# Reading a minibinder's interface with a PepSY domain-containing protein

The target is a PepSY domain-containing protein from Candidatus Lokiarchaeota.

Target sequence: MNESLNSLFSRWNELNAQIAQDLGSFDFESIKKIRKEQKQIENSIYDEVLLKAPQDIKQILPEECGEMEMGYEMSKNKFYFVMEAPDQDEEGPMILDAITIDSSGNVELIKDFEPPE

Starting binder: HKSLFKKLMLEFIKEQVDQFESKIPKPIEKGFTKEELLDIKNPFFIYLRKIARRKFAKNPNVTEKEKSEVMNNLKKYKKNLKKVIIEQYEEHKQ

Backbone model:
């Protein structure tokens, strides 16, 4: 079932590094090509999140990852999707939550999440 | 000046967004759909947020309020760029 989470994380990260380079040179043709594959990977990872999330987490998740900030945290071998915490004061600090999935398919909600550098 | 970091960060962000906006392909002539260009902005802003977070980590005097102001400005710039892309493509639909 979870045959490729490690492969998906690794491939996403490779494509992300390529996109960062292409953004610096404004190579939009290359970005377009890479984004086609990368979006499929993001959707596949998010589908696993929806499938494996505990019920209380599943209830708060959107059906699609959409424009969520996301990334791979290599040191922990986890992929994350950033959400804004509920009930935030518009003028106060931006508090972030994240949904993470590890290579074994364990899904967690992390409150007050600090995205990796 | 106490807020120099915020000023420099906001100037940097504006420069990056203006440069990106000036170089995105124009409708029709470049073979890009509206949806493709709207998608490309997502990794661009993820990249800018990562740069901002790295600069926060390297500047210990930055307050949490200043960090939030920078990140909220990035959110506003993303919304504005989305609007610009949509408007450019709607002007060319005739």
């Amino acid at each position: 079932m979870n045959e490729s989470l490690n492969s998906l994380f690794s491939r996403w990260n490779e494509l992300n590094a390529q996109i960062a380079q292409d953004l610096g040179s404004f190579d939009f043709e290359s970005i377009k090509k890479i984004r086609k594959e990368q979006k499929q990977i993001e959707n596949s990872i998010y589908d696993e999140v929806l499938l494996k999330a505990p019920q209380d987490i599943k209830q708060i998740l959107p059906e699609e990852c959409g424009e969520m900030e996301m990334g791979y945290e290599m040191s922990k071998n986890k992929f994350y999707f950033v959400m804004e915490a509920p009930d935030q004061d518009e003028e106060g600090p931006m508090i972030l939550d994240a949904i993470t999935i590890d290579s074994s398919g364990n899904v967690e909600l992390i409150k007050d999440f600090e995205p990796p550098e | 000046h106490k807020s120099l970091f915020k000023k420099l960060m906001l100037e940097f962000i504006k420069e990056q967004v203006d440069q990106f906006e000036s170089k995105i392909p124009k409708p029709i002539e470049k073979g890009f759909t509206k949806e493709e260009l709207l998608d490309i902005k997502n990794p661009f802003f993820i990249y800018l947020r990562k740069i901002a977070r790295r600069k926060f980590a390297k500047n210990p005097n930055v307050t949490e309020k200043e960090k939030s102001e920078v990140m909220n400005n990035l959110k506003k710039y993303k919304k504005n760029l989305k609007k610009v892309i949509i408007e450019q493509y709607e002007e060319h639909k005739q």

Every structure and outcome here is a computed prediction, and none has been checked by experiment.

## Helix 3 and the ends of the interface

Round 1 mutates the binder's Pro25 to Asn and Lys78 to His, and I'd call the pair neutral for predicted binding. Asn25 gives up the proline's contact with target Phe28, while His78 settles against target Glu69, where the lysine only grazed Glu67. The whole pose shifts, so gains and losses may cancel. The starting design remains the parent, the best design so far, on which each round builds.

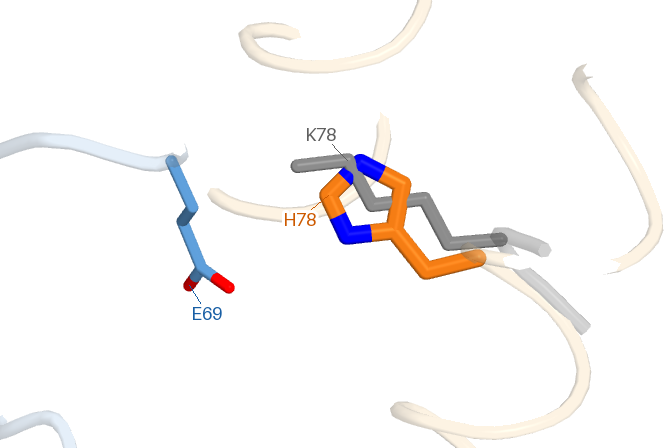
Lys78 to His near target Glu69, with the old binder laid onto the new pose, the old side chain gray, the new one orange and the target blue. Here and below, any dashes link polar atoms that lie close in one sampled model; the text goes by what most predictions agree on, which may be fewer bonds.

Round 2 evaluates Ile24 to Glu with Lys75 to Met, which together hurt predicted binding. Glu24 still lies against target Phe28, but Met75 loses the lysine's salt bridge to target Glu84 and its packing there and on Met94. I suspect the lost charge pair, though an acid beside an aromatic ring could also cost something. Neither mutation is kept.

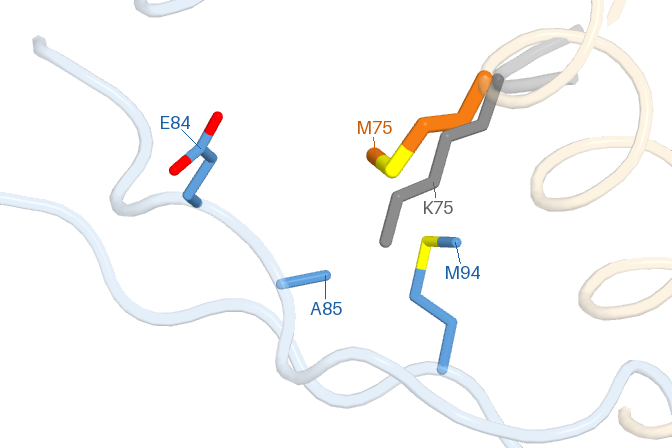
Lys75 to Met, with target Glu84, Ala85 and Met94.

Round 3 sets Arg54 to Lys and Asn72 to Arg against the parent, and modelled binding is stronger. Position 54 rests on target Glu117 either way. Asn72 hardly reached target Met94, whereas Arg72 packs against Met94 and Glu90 and hydrogen bonds to the target backbone at Asp89, Glu90 and Gly92. A long, positive hydrogen bond donor suits this acidic loop and probably explains the gain. Both mutations enter the parent.

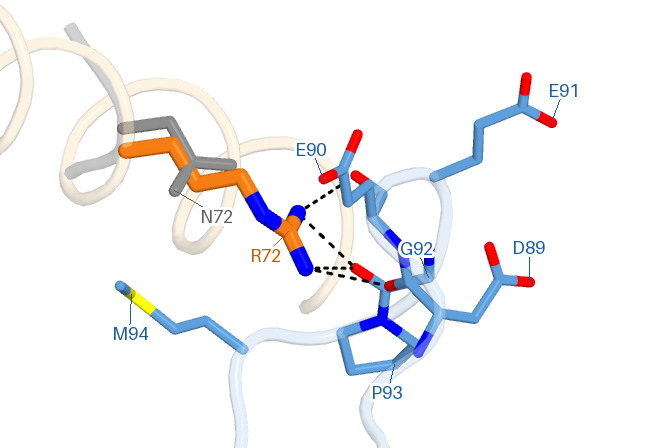
Asn72 to Arg beside the target loop from Asp89 to Met94.

In round 4, Pro43 to Thr and Arg53 to Leu leave the predicted hold on the target as it was. Thr43 loosens the proline's packing on target Ile19 and Arg35, and Leu53 loses a salt bridge to target Glu69 and close contact with Pro115. The contacts don't explain why this costs so little. The parent is unchanged.

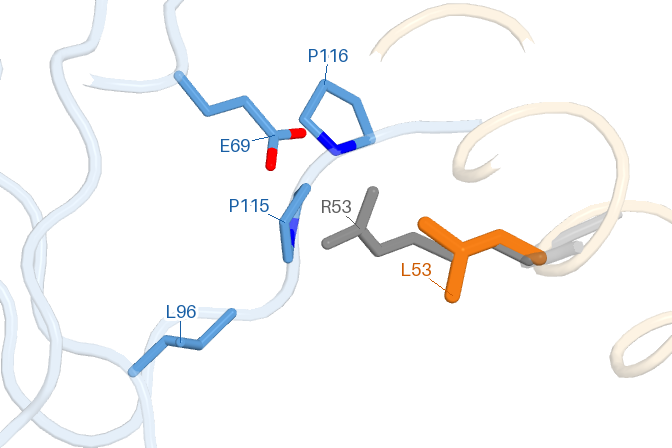
Arg53 to Leu, with target Glu69, Leu96, Pro115 and Pro116.

Round 5 brings Gly31 to Tyr and Arg72 to Ala, which I'd call a loser for predicted binding. Tyr31 gains a backbone hydrogen bond to target Lys32, but alanine has neither the reach nor the donors to replace arginine's bonds to the acidic loop. That supports my reading of round 3, and the parent keeps Arg72.

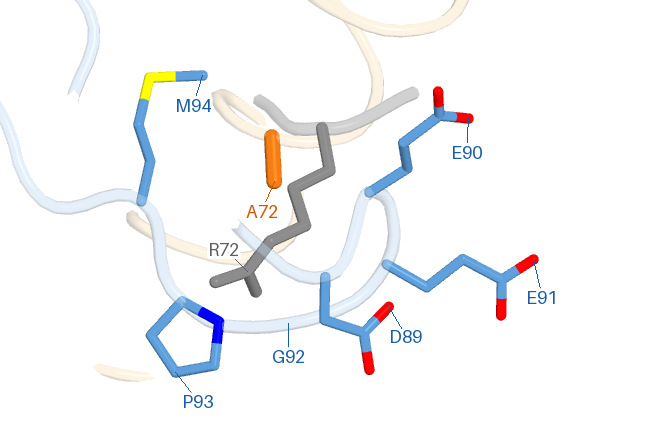
Arg72 to Ala beside target residues Asp89 to Met94.

## The face against the target's helices

Round 6 tests Asp39 to Glu with Met71 to Phe, and computed binding suffers. Glu39 keeps the salt bridge to target Arg35 and adds one to the target's Lys39, while Phe71, like the methionine, only brushes target Met94. These contacts look no worse and offer no explanation. Both mutations are dropped.

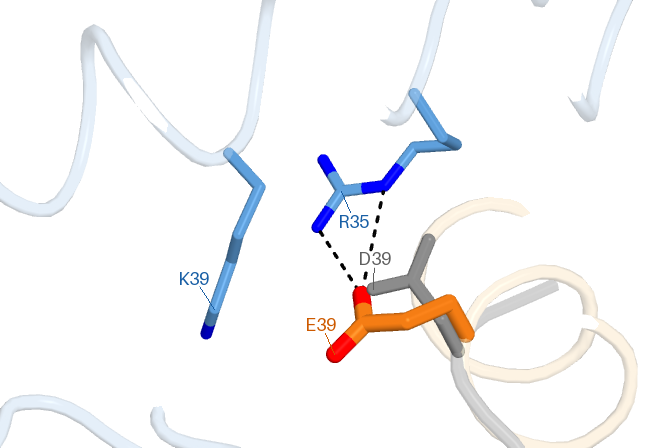
Asp39 to Glu, with target Arg35 and Lys39.

Round 7 compares Phe32 to Ile plus Ile40 to Leu with the parent, and the prediction is weaker binding. Ile32 still meets target Phe28 and Lys32 but loses Glu29, and Leu40 keeps the isoleucine's partners, target Phe28 and Ile31. Both positions stay hydrophobic, so I would look to side-chain shape, without knowing which is responsible. The parent stands.

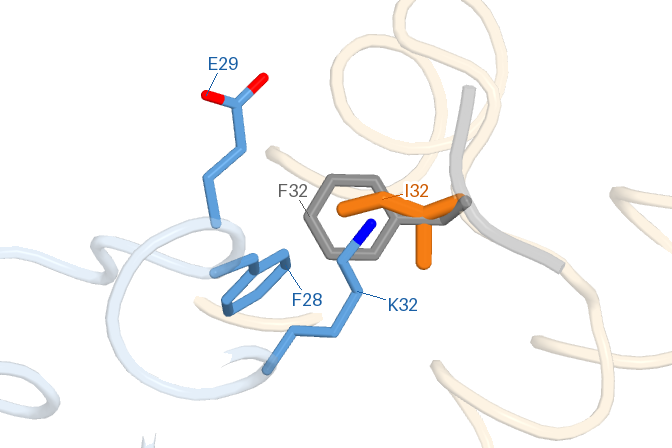
Phe32 to Ile, with target Phe28, Glu29 and Lys32.

In round 8, Phe32 to His and Ala57 to Asn leave the modelled grip about the same. His32 retains packing on target Glu29 and Lys32 and trades packing on Phe28 for a hydrogen bond to its backbone. Asn57 hydrogen bonds to target Glu117, which alanine scarcely reached. Either a polar ring is acceptable at 32 or the mutations offset each other. Neither is adopted.

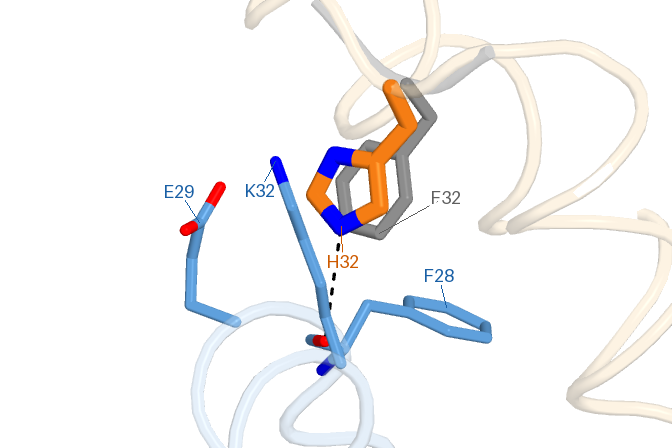
Phe32 to His, with target Phe28, Glu29 and Lys32.

Round 9 pairs Phe20 to Asn with Tyr47 to Met, and I'd call it a heavy loser for predicted binding. Asn20 largely lets go of target Phe28, and Met47 keeps target Leu23 but loses Ala20. This target surface is nonpolar, and removing both rings probably leaves it poorly covered, though I can't divide the blame. The parent keeps both aromatics.

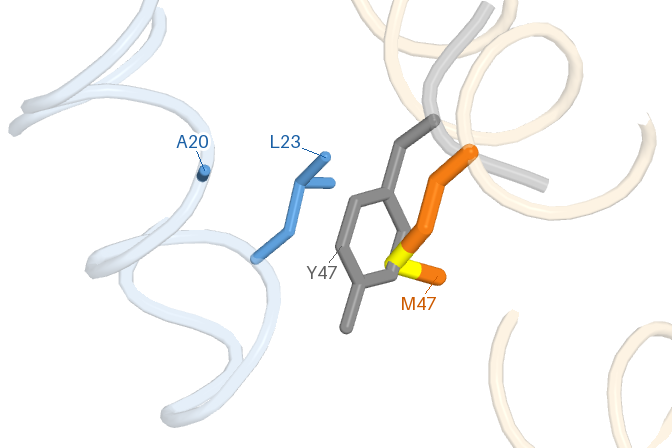
Tyr47 to Met, with target Ala20 and Leu23.

## Along helix 2 and across to helix 1

Round 10 evaluates Lys50 to Arg with Ala57 to Lys, which help predicted binding. Lys50 simply lay against Glu117, the last residue of the target chain shown, whereas Arg50 hydrogen bonds to its backbone. Lys57 adds packing and a salt bridge to the same residue. Long basic side chains plausibly suit this acidic end, though either mutation could dominate. Elsewhere, binder Phe44 picks up target Phe26, and Tyr47 picks up target Gly24. This design becomes the parent.

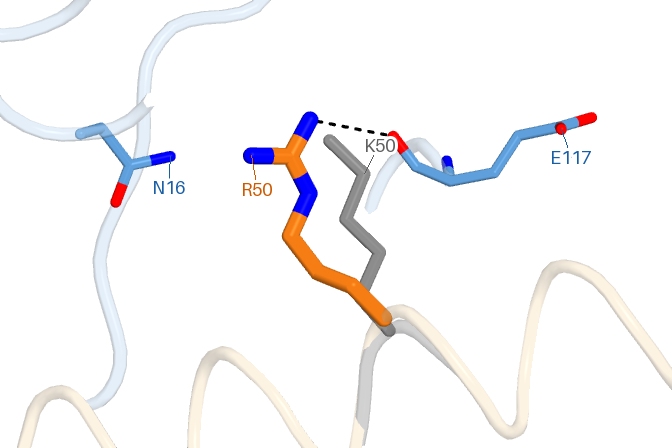
Lys50 to Arg, with target Asn16 and Glu117.

In round 11, Phe32 to Ala and Pro43 to Gln leave the expected hold unchanged. Ala32 sheds the ring's packing on target Phe28, Glu29 and Lys32, while Gln43 keeps target Arg35 and exchanges Ile19 for Leu23. New contacts, including binder Lys30 on target Glu29, may compensate. The ring at 32 seems dispensable in this setting, but the parent stays.

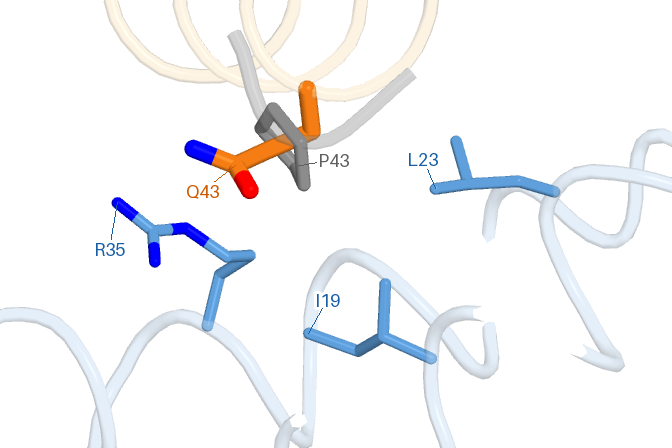
Pro43 to Gln, with target Ile19, Leu23 and Arg35.

Round 12 puts Lys23 to Arg and Phe32 to Ala up against the parent, and predicted binding is weaker. Arg23 keeps target Phe26 but loses Phe28, and Ala32 contacts only Phe28. Binder Gln19 and Phe44 also come off target Phe26, and binder Phe20 comes off Phe28. Since Ala32 was tolerated a round earlier, I suspect this particular combination unsettles the packing around the target's rings. It is discarded.

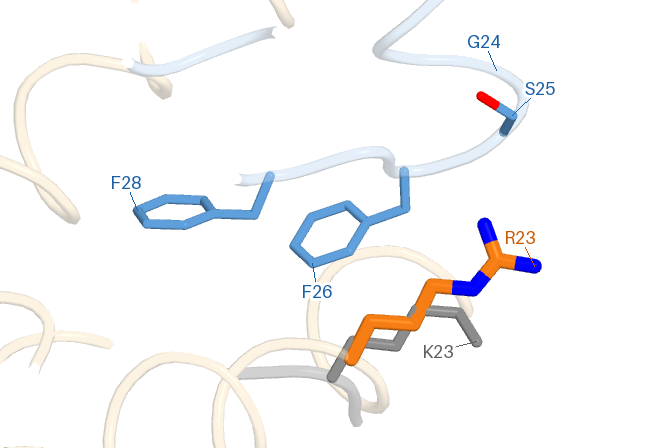
Lys23 to Arg, with target Gly24, Ser25, Phe26 and Phe28.

Round 13 makes Phe20 to Tyr and Lys75 to His, which I'd call a loser for modelled binding by a wide margin. Tyr20 keeps target Phe28 but loses Phe26. His75 replaces the salt bridge to target Glu84 with a hydrogen bond and gains packing on Met94 and Leu96, and the pose shifts. A hydroxyl may fit the nonpolar patch badly, and a mostly uncharged histidine may substitute poorly for lysine. Neither is kept.

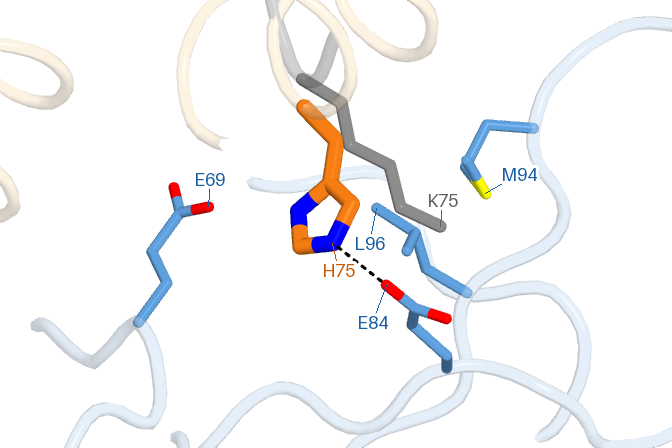
Lys75 to His, with the old binder laid onto the new pose, near target Glu69, Glu84, Met94 and Leu96.

Round 14 tests Lys23 to Arg with Ile46 to Val, which neither help nor hurt computed binding. This time Arg23 preserves the lysine's contacts with target Phe26 and Phe28, and the smaller Val46 still reaches target Glu69. Arginine at 23 therefore seems tolerable when that packing survives. The parent carries on.

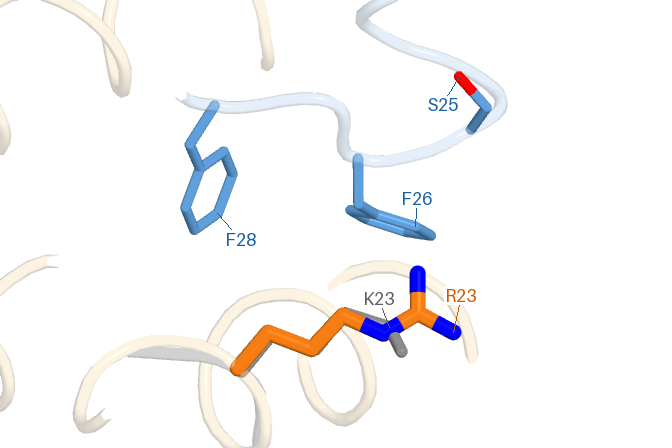
Lys23 to Arg, with target Ser25, Phe26 and Phe28.

## Around the target's acidic loops

Round 15 compares Arg53 to Pro plus Lys82 to Ala with the parent, and predicted binding is far weaker. Pro53 loses the salt bridge to target Glu69 and packing on Pro115, and Ala82 loses the salt bridge to target Glu67. Leu53 gave up the same contacts in a neutral round, so I suspect proline's disruption of helix 2, the loss of Lys82, or both. The pair is dropped.

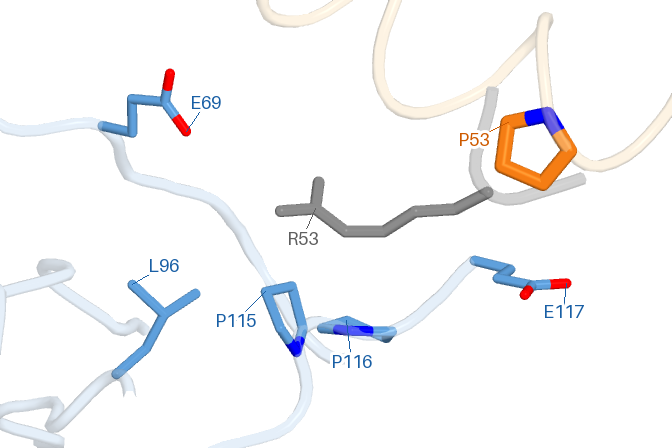
Arg53 to Pro, with target Glu69, Leu96, Pro115, Pro116 and Glu117.

In round 16, Lys30 to Asn and Lys78 to Arg leave the predicted hold looser. Asn30 loses only a glancing contact with target Glu29, while Arg78 keeps the hydrogen bond to the backbone of target Glu67 and adds packing and a salt bridge. These local changes don't account for the result. Losses elsewhere might, including binder Phe20 from target Phe26 and binder Asn42 from Glu67. The parent stands.

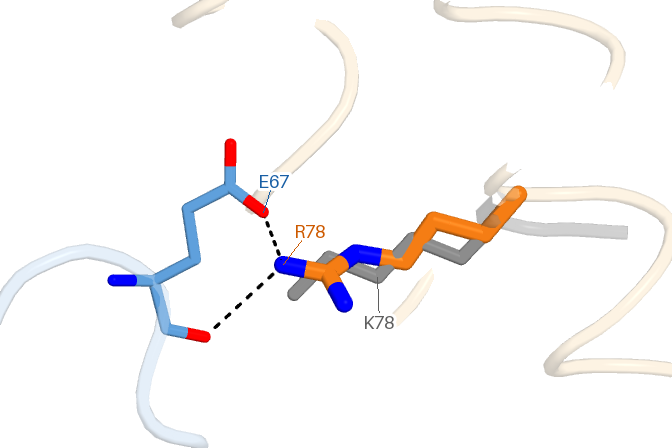
Lys78 to Arg beside target Glu67.

Round 17 combines Arg50 to Lys with Arg72 to Ile, and I'd call that a loser for expected binding. Lys50 gives up the hydrogen bond to the backbone of target Glu117. Ile72 merely skims target Met94, and its side chain cannot hydrogen bond to the loop. As with alanine, a nonpolar residue at 72 seems inadequate, although position 50 may share the cost. Both arginines stay.

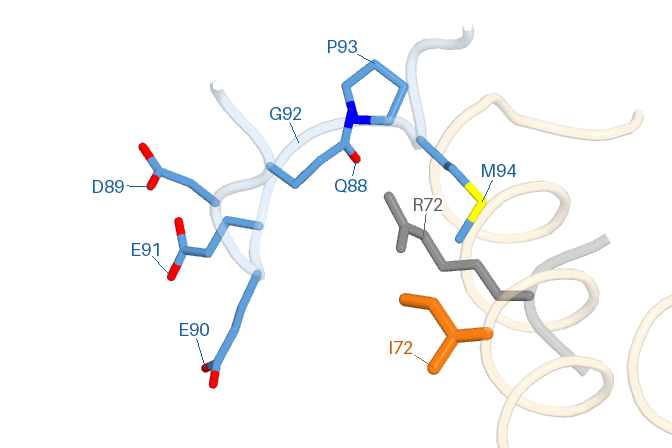
Arg72 to Ile beside target residues Gln88 to Met94.

Round 18 evaluates Asn42 to Glu with Tyr47 to Glu, which hurt modelled binding. Glu42 still lies against target Glu67, but now brings like charges together. Glu47 loses the tyrosine's packing on target Leu23 and Gly24. Charge repulsion and poorer cover of a nonpolar surface are both plausible causes, and neither mutation is kept.

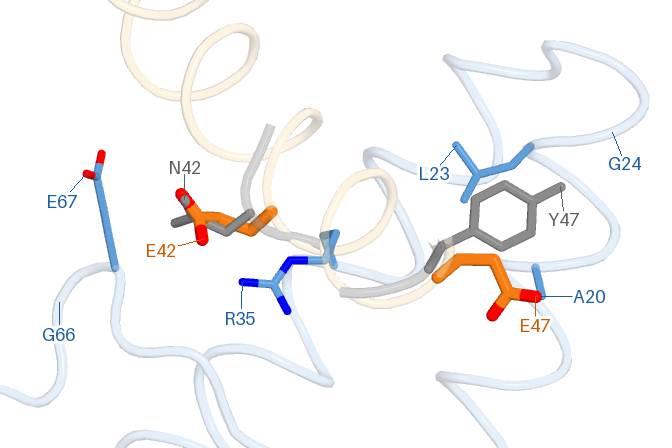
Tyr47 to Glu and Asn42 to Glu, with target Ala20, Leu23, Gly24, Arg35, Gly66 and Glu67.

## The whole interface

The best design is the one from round 10, carrying Lys50 to Arg, Arg54 to Lys, Ala57 to Lys and Asn72 to Arg. It is predicted to bind far better than the start, and its interface is modelled with confidence.

Final binder: HKSLFKKLMLEFIKEQVDQFESKIPKPIEKGFTKEELLDIKNPFFIYLRRIARKKFKKNPNVTEKEKSEVMRNLKKYKKNLKKVIIEQYEEHKQ

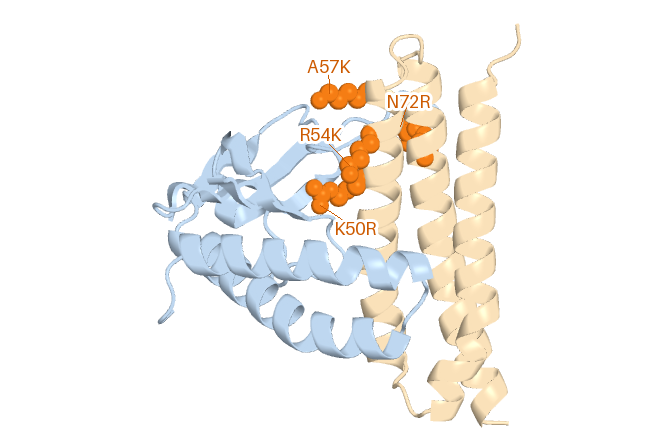
The final complex, with the target pale blue, the binder pale orange and the side chains that differ from the start as orange spheres.

The predictions favor a hydrophobic patch flanked by long, basic side chains. Binder Phe20, Ile40, Phe44 and Tyr47 cover the target's Leu23, Phe26, Phe28 and Ile31. I would keep phenylalanine at 20 and tyrosine at 47, since every design that changes either fares worse. Mutations always come in pairs here, so such assignments remain inferences.

On the acidic surfaces, the models favor binder Arg72 for the backbone of the target loop from Asp89 to Pro93, Arg50 and Lys57 for target Glu117, Lys75 for target Glu84, and probably Lys82 for target Glu67. Binder Asp39 supplies the opposite charge for target Arg35. Binder positions 23, 32, 43, 46 and 53 accept some substitutions, though without predicted gain.

The predictions argue against an acid beside target Glu67, small or polar replacements for the rings at 20 and 47, nonpolar residues at 72 or 75, and proline at 53. Nor is an extra salt bridge enough by itself: the designs with Glu39 or Arg78 add such pairing and are still predicted to bind more weakly.